Scientist: The target is toxin ParE1/3/4 from Methylobacteriaceae.

Target sequence: MRLRLTRRADEDIEQILEETLRAFGSRQVQAYAELIDRAIAMVVEEPRRPSSKIRPEIAAGIRSFHVALAGRRRTGASHVLYFTVVDAADDAGEVVILRILHDRMEPRRRLPGGLDPTSAAGDDGIATA

Starting binder: EDAVKLIEKILKEIELFMMYLEANGASSSLLYNVERYYRFMKYLFRILRKVKDLDEEIYKEIRSLIKYYYRIILRYKKRFLR

Structure prediction before any mutation:
């Protein structure tokens, strides 16, 4: 599967790492960046894994994956990946990370309009990395 | 110091390397790994620019993290271009 992050997902990660730096220092920034990266890798490898939740109450095709599930016990992670899978005509497939939100946040207010998995049009300007 | 300009140049170099990997049939795994480290370098670079005039110790720590991820990408580059 290919990976794409929306502009908002990129901004979410940047803000999370900035907050981590201010609260805990640069060592924790590195640790949390690697944890987020492992969570994204798990979603890209198997987007429909059992620990990935279908979230139809947000919109059709949206799934969530808690970042703590990528780490060992007591990781302290408090963020959730929200993503969709866009199937390509060539069976290439693409995982689109839509947002990365604190687990206390209401995702329906932050993922408005039900992002259509067949139409990633709202975010086509994001670089492949 | 001009570390900001150096890091901008390095990020452009890595962008070209990713384009080269894609054009030359690099595995999905290799391209994914280079892309993920590049992505973290970009996040850290944006943070670096924000703290540049605020906290010298934090600036140095973030710069060191950027260098750490760059060294990982350089290892991938050496192996692929060999």

All structures and binding effects here are computed rather than measured.

In the first trial, the binder takes methionine in place of Glu22 and valine in place of Leu65. How does it stack up against the start?

Colleague: Behind it in predicted binding, so the start remains the incumbent, the basis for each trial until it is beaten. Glu22 grazes the target's Arg2, while methionine finds no steady partner. Valine, like leucine, rests against target Gln30. Either substitution could be responsible.

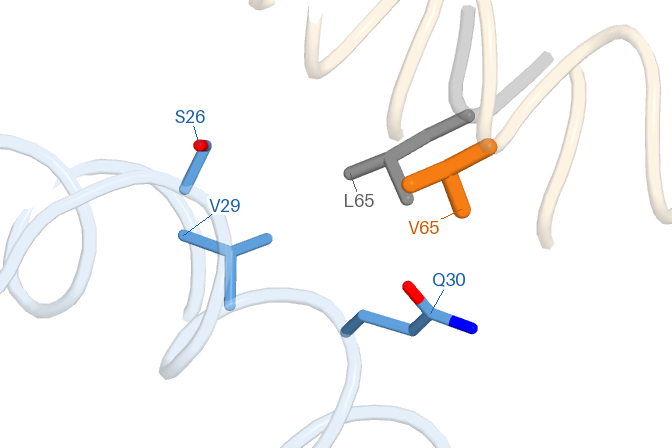
Valine in place of Leu65 near target Ser26, Val29 and Gln30, with the old side chain gray, the new orange and target residues blue. Each close-up shows one of several predicted models, with close polar atoms joined by dashes; only those that persist from model to model count as bonds in the text.

Scientist: Do glutamate in place of Arg36 and lysine in place of Arg46 make a better binder?

Colleague: No, a far worse one is predicted. The arginines form salt bridges with target Asp37 and Glu14, respectively. The variant cannot be placed reliably, but Asp37 would plausibly repel a glutamate.

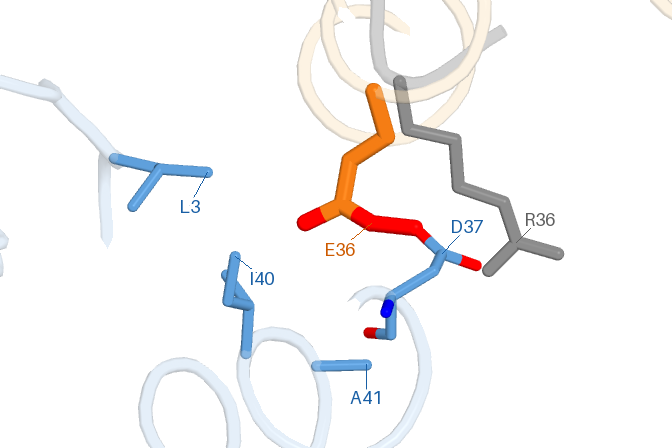
Glutamate in place of Arg36, near target Leu3 and Asp37.

Scientist: Are phenylalanine in place of Tyr32 and leucine in place of Tyr43 tolerated?

Colleague: No, much predicted affinity is lost. Tyr32 hydrogen-bonds to the backbone of target Ala41, and Tyr43 to target Asp10. Neither new side chain can make those bonds, though without a dependable structure the cause stays uncertain.

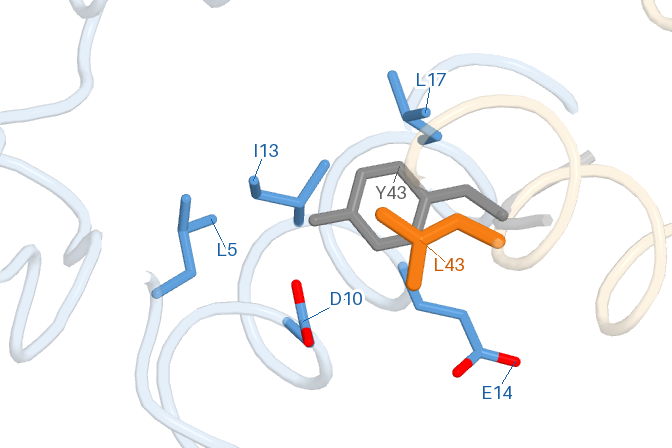
Leucine in place of Tyr43, near target Asp10, Ile13 and Leu17.

Scientist: Should histidine in place of both Arg36 and Tyr69 increase affinity?

Colleague: No, a decrease is expected. Tyr69 only brushes the target, whereas Arg36 pairs with its Asp37. A shorter, mostly neutral histidine probably cannot replace that salt bridge, but the new contacts are unresolved.

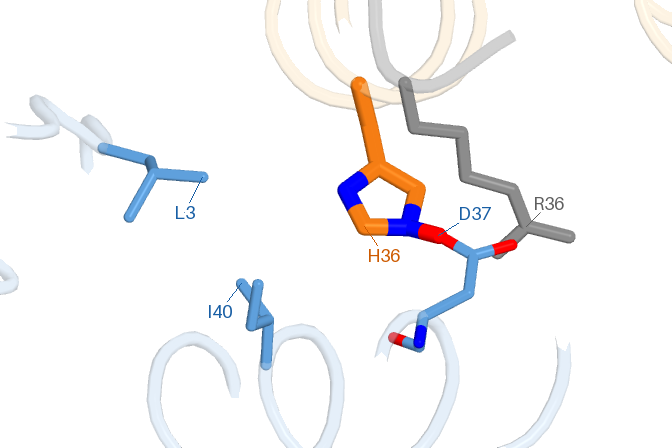
Histidine in place of Arg36, near target Asp37 and Ile40.

Scientist: Is binding worse or better with aspartate in place of Glu22 and valine in place of Ile47?

Colleague: Worse, by prediction. Ile47 lies against target Leu17 and Glu18, and the smaller valine may cover them less well. However, both side chains shorten, and the variant's placement is uncertain.

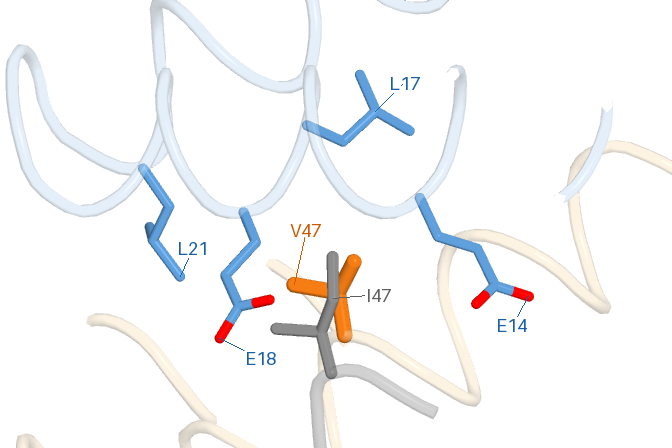
Valine in place of Ile47, near target Leu17 and Glu18.

Scientist: How does aspartate in place of Glu61 rank against the incumbent?

Colleague: About level in predicted binding, so it is not kept. Both carboxylates hydrogen-bond to target Ser26, suggesting that either length serves. Elsewhere, binder Tyr32 reaches target Val44 and binder Tyr69 hydrogen-bonds to target Glu34, without evident benefit.

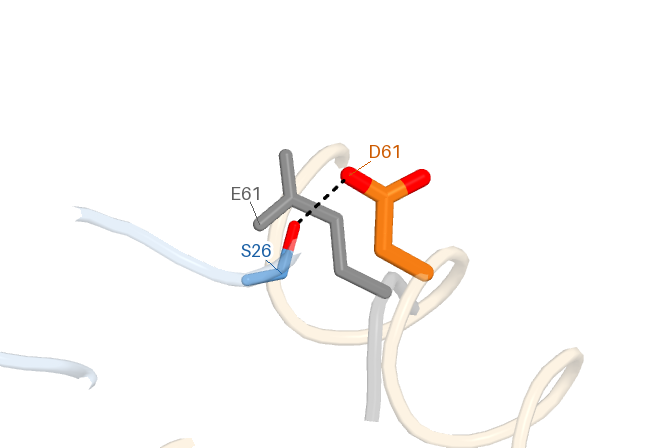
Aspartate in place of Glu61, near target Ser26.

Scientist: How does the variant with alanine in place of Tyr43 and valine in place of Ile58 stack up?

Colleague: Far behind in modelled binding. Tyr43 covers target Asp10, Ile13 and Leu17, while Ile58 meets target Leu21. No trustworthy arrangement emerges, but trimming both likely sacrifices considerable hydrophobic packing.

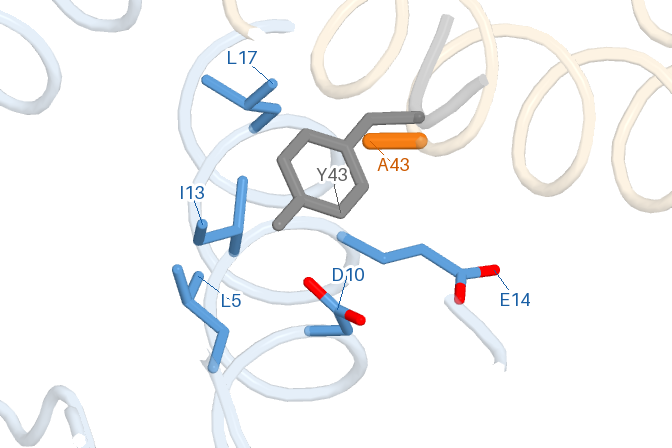
Alanine in place of Tyr43, near target Asp10, Ile13 and Leu17.

Scientist: Does glycine in place of Glu35 improve the binder?

Colleague: No, predicted binding is about the same, and the incumbent stays. The glutamate's contact with target Ala129 disappears, so it seems dispensable. Binder Tyr69 also gains a hydrogen bond to target Glu34.

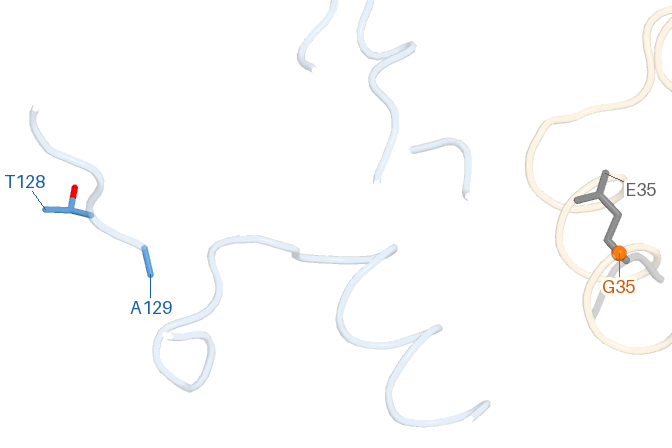
Glycine in place of Glu35, near target Thr128 and Ala129.

Scientist: Can the binder tolerate tyrosine in place of Leu65 and asparagine in place of Tyr69?

Colleague: No, computed affinity falls. Position 65 still meets target Gln30, while position 69 grazes that residue but no longer target Ala33 or Glu34. Binder Phe40 and Arg46 actually gain partners, so the contacts do not readily explain the loss.

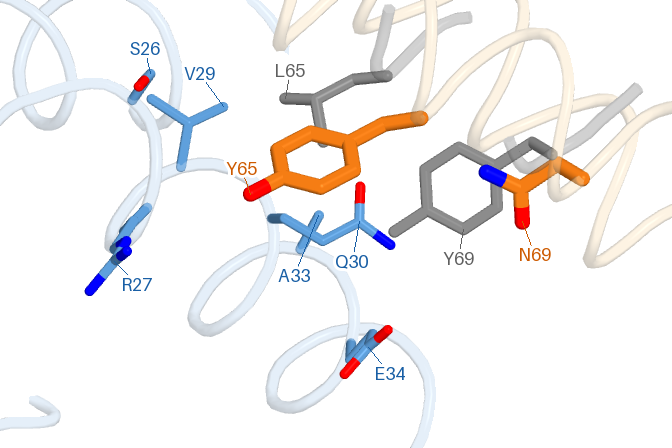
Tyrosine in place of Leu65 and asparagine in place of Tyr69, near target Gln30, Ala33 and Glu34.

Scientist: Are methionine in place of Tyr32 and histidine in place of Leu65 expected to raise affinity?

Colleague: No, they are expected to lower it. Tyr32 sits against target Leu3 and Ala41, and Leu65 against target Gln30. A polar ring may suit position 65 poorly, though where this variant sits is unclear.

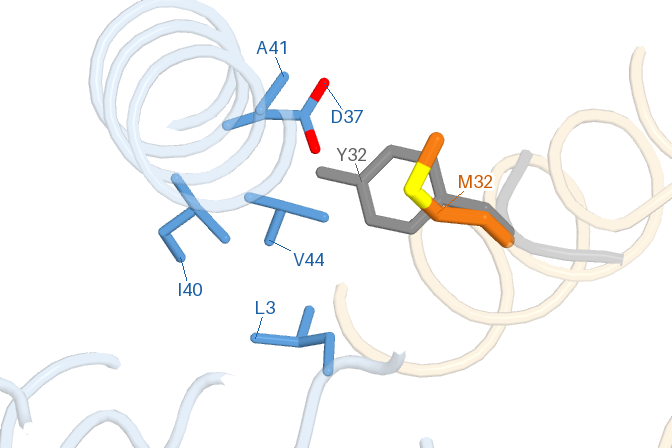
Methionine in place of Tyr32, overlaid on the earlier design's pose near target Leu3 and Ala41.

Scientist: Is binding worse or better with histidine in place of Tyr43 alone?

Colleague: Worse, as modelled. Histidine keeps the hydrogen bond to target Asp10 and the packing against Ile13, but loses target Leu17. That bond is apparently not enough, and this partly hydrophobic patch may prefer a less polar side chain.

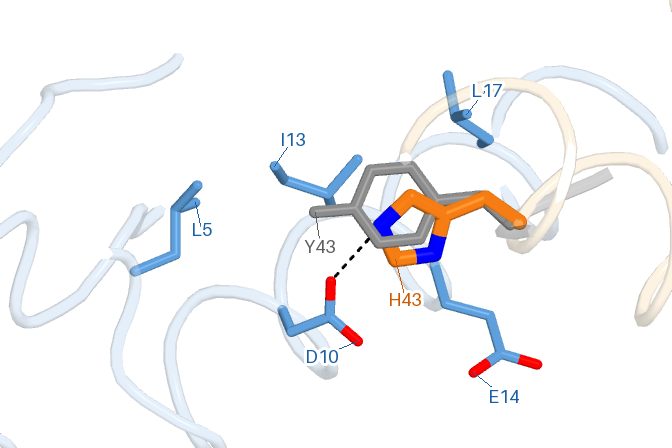
Histidine in place of Tyr43, near target Asp10, Ile13 and Leu17.

Scientist: Where do isoleucine in place of Tyr43 and methionine in place of Val51 rank?

Colleague: Above the incumbent in predicted binding, and both carry forward. Isoleucine gives up the hydrogen bond and fits against target Asp10, Ile13 and Glu14. Methionine reaches target Leu21, where valine had no steady contact, and binder Arg46 adds a salt bridge to target Asp10. The new hydrophobic contact and charge pair may both help, but neither substitution can be credited alone.

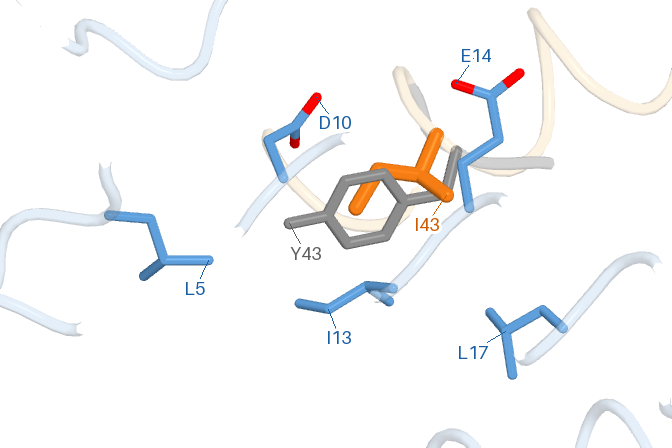
Isoleucine in place of Tyr43, near target Asp10, Ile13 and Glu14.

Scientist: How do glutamine in place of Phe40 and asparagine in place of Lys50 stack up against this new incumbent?

Colleague: Far behind in predicted binding. Position 40 trades packing against target Ala33 for contact and a hydrogen bond with target Asp37. Asparagine forfeits the lysine's salt bridges to target Glu14 and Glu18, and binder Ile43 and Arg46 both let go of target Asp10. Lost charge pairing probably contributes.

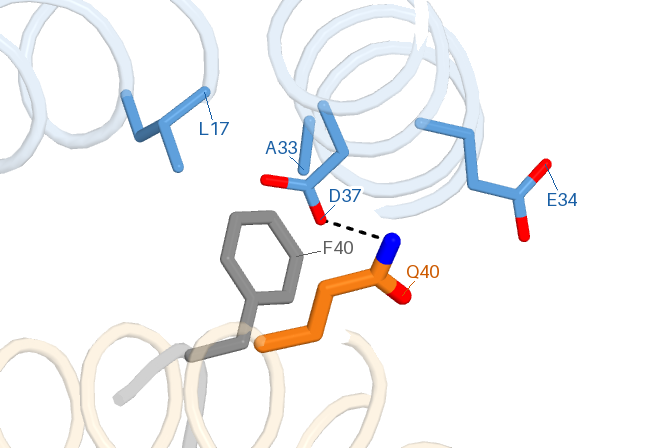
Glutamine in place of Phe40, near target Ala33 and Asp37.

Scientist: Do lysine in place of Arg36 and valine in place of Ile43 make a better binder?

Colleague: No, a worse one is predicted. Lysine preserves the bridge to target Asp37, but valine exchanges target Asp10 for Leu17. Binder Lys50 loses its bridge to target Glu14, while binder Tyr32 gains a hydrogen bond to target Asp37. Even conservative substitutions seem able to disturb the fit.

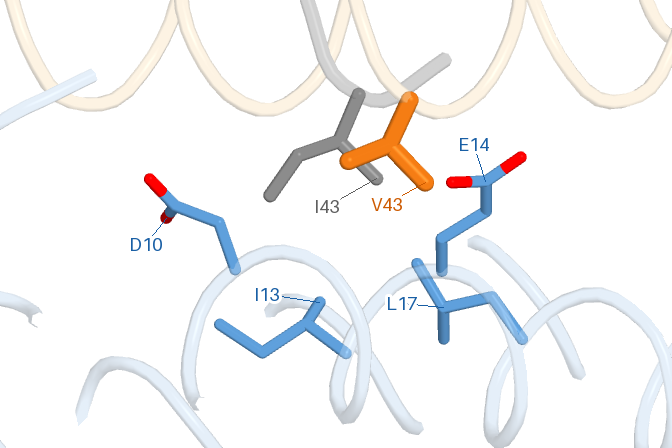
Valine in place of Ile43, near target Ile13, Glu14 and Leu17.

Scientist: Are valine in place of Tyr32 and isoleucine in place of Leu65 tolerated?

Colleague: Yes, and predicted affinity even improves greatly, making this the incumbent. Valine touches target Arg2 as well as Leu3, the tyrosine's partner, and isoleucine stays on target Gln30. Binder Arg36 now meets target Leu3, and binder Phe40 reaches target Ile13 and Ile36. The compact, branched pair may let the binder settle closer, though their shares cannot be separated.

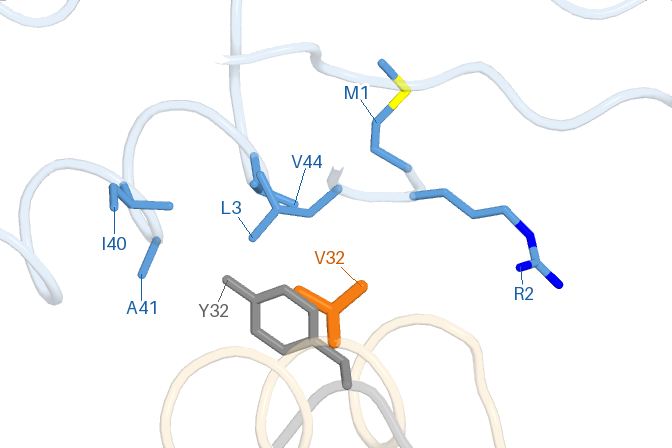
Valine in place of Tyr32, near target Arg2 and Leu3.

Scientist: Should methionine in place of Phe40 increase affinity?

Colleague: Yes, an increase is expected, and it joins the incumbent. Phenylalanine touches target Ile13, Ala33, Ile36 and Asp37, while methionine retains only Ala33. The contacts do not explain the gain; perhaps a flexible hydrophobic chain fits with less strain than a rigid ring.

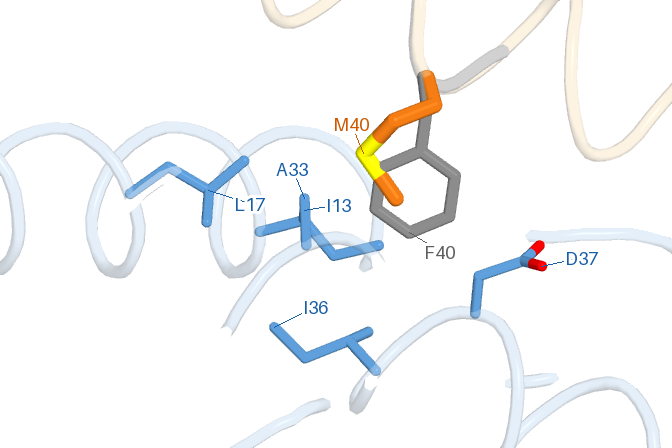
Methionine in place of Phe40, near target Ile13, Ala33 and Ile36.

Scientist: Is binding worse or better with aspartate in place of Ile47 and methionine in place of Ile65?

Colleague: Far worse, by prediction. Ile47 covers target Leu17 and Glu18, and Ile65 meets target Gln30. The new geometry is unreliable, but a negative charge beside a leucine and a glutamate is likely unfavorable.

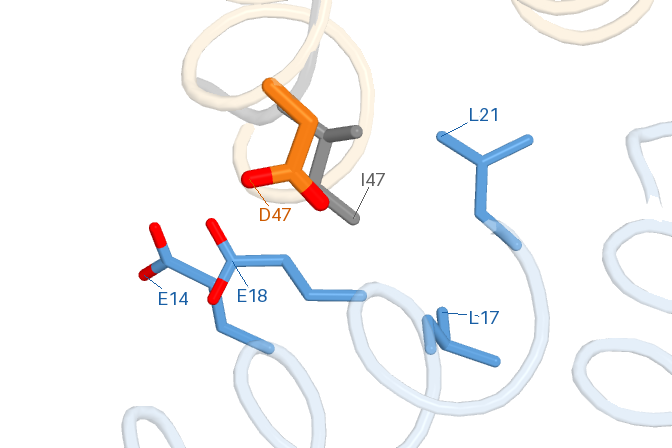
Aspartate in place of Ile47, overlaid on the earlier design's pose near target Leu17 and Glu18.

Scientist: How do tyrosine in place of Arg36 and tryptophan in place of Tyr69 rank?

Colleague: Below the incumbent in computed binding. Tryptophan turns a glancing contact into packing against target Ala33 and Glu34, hydrogen-bonding to the latter. Tyr36 adds target Ile40 but lacks the salt bridge to Asp37, and binder Val32 leaves target Arg2 and Leu3. Those losses appear to outweigh the extra packing.

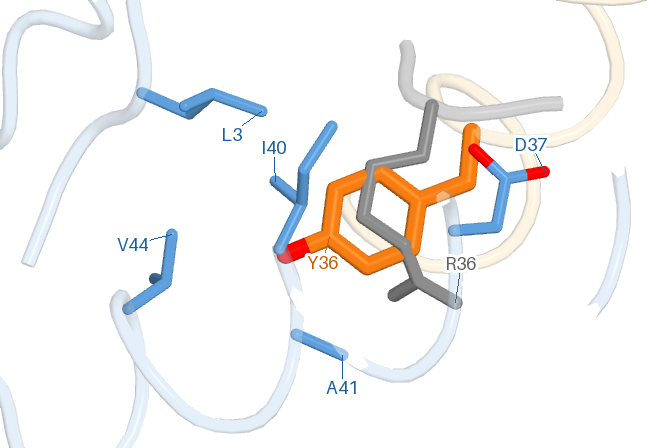
Tyrosine in place of Arg36, near target Leu3, Asp37 and Ile40.

Scientist: How do threonine in place of Ile65 and arginine in place of Tyr68 stack up?

Colleague: Behind the incumbent in predicted binding. Threonine adds a hydrogen bond to target Gln30, and arginine replaces the tyrosine's hydrogen bond to target Glu34 with a salt bridge. The contacts leave the drop unexplained, though new polar bonds may not repay the cost of shedding water.

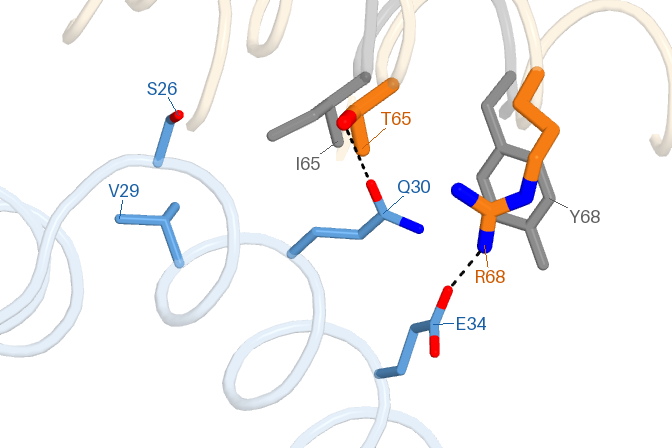
Threonine in place of Ile65 and arginine in place of Tyr68, near target Gln30 and Glu34.

Scientist: Which design is best overall?

Colleague: The incumbent carrying Val32, Met40, Ile43, Met51 and Ile65. It is predicted to bind far better than the start, with a confidently modelled interface.

Final binder: EDAVKLIEKILKEIELFMMYLEANGASSSLLVNVERYYRMMKILFRILRKMKDLDEEIYKEIRSIIKYYYRIILRYKKRFLR

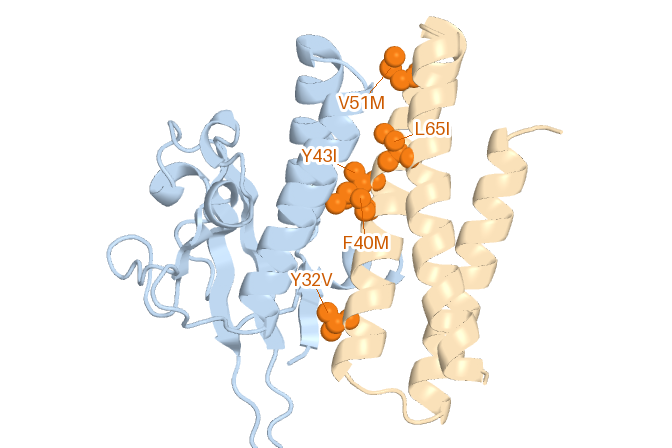
The final complex, with the target pale blue, the binder pale orange and side chains that differ from the start as orange spheres.

Scientist: What does this target want from a binder?

Colleague: The predictions favor positive charges around a hydrophobic strip on the binder's second helix. Arg36 pairs with target Asp37, Arg46 with target Asp10 and Glu14, and Lys50 with target Glu14 and Glu18. Along the strip they favor nonaromatic side chains: Val32 against target Leu3, Met40 against target Ala33, Ile43 against target Ile13, Ile47 against target Leu17 and Met51 against target Leu21. On the third helix, Ile65 suits target Gln30, Tyr68 hydrogen-bonds to target Glu34, and either acidic residue at 61 serves target Ser26.

They disfavor variants that put acids at binder positions 36 or 47, remove the charge at 36 or 50, shrink 43 to valine or alanine, or make 40 or 65 polar. Most of that evidence comes from paired substitutions, and only Met40 is shown to improve predicted binding on its own.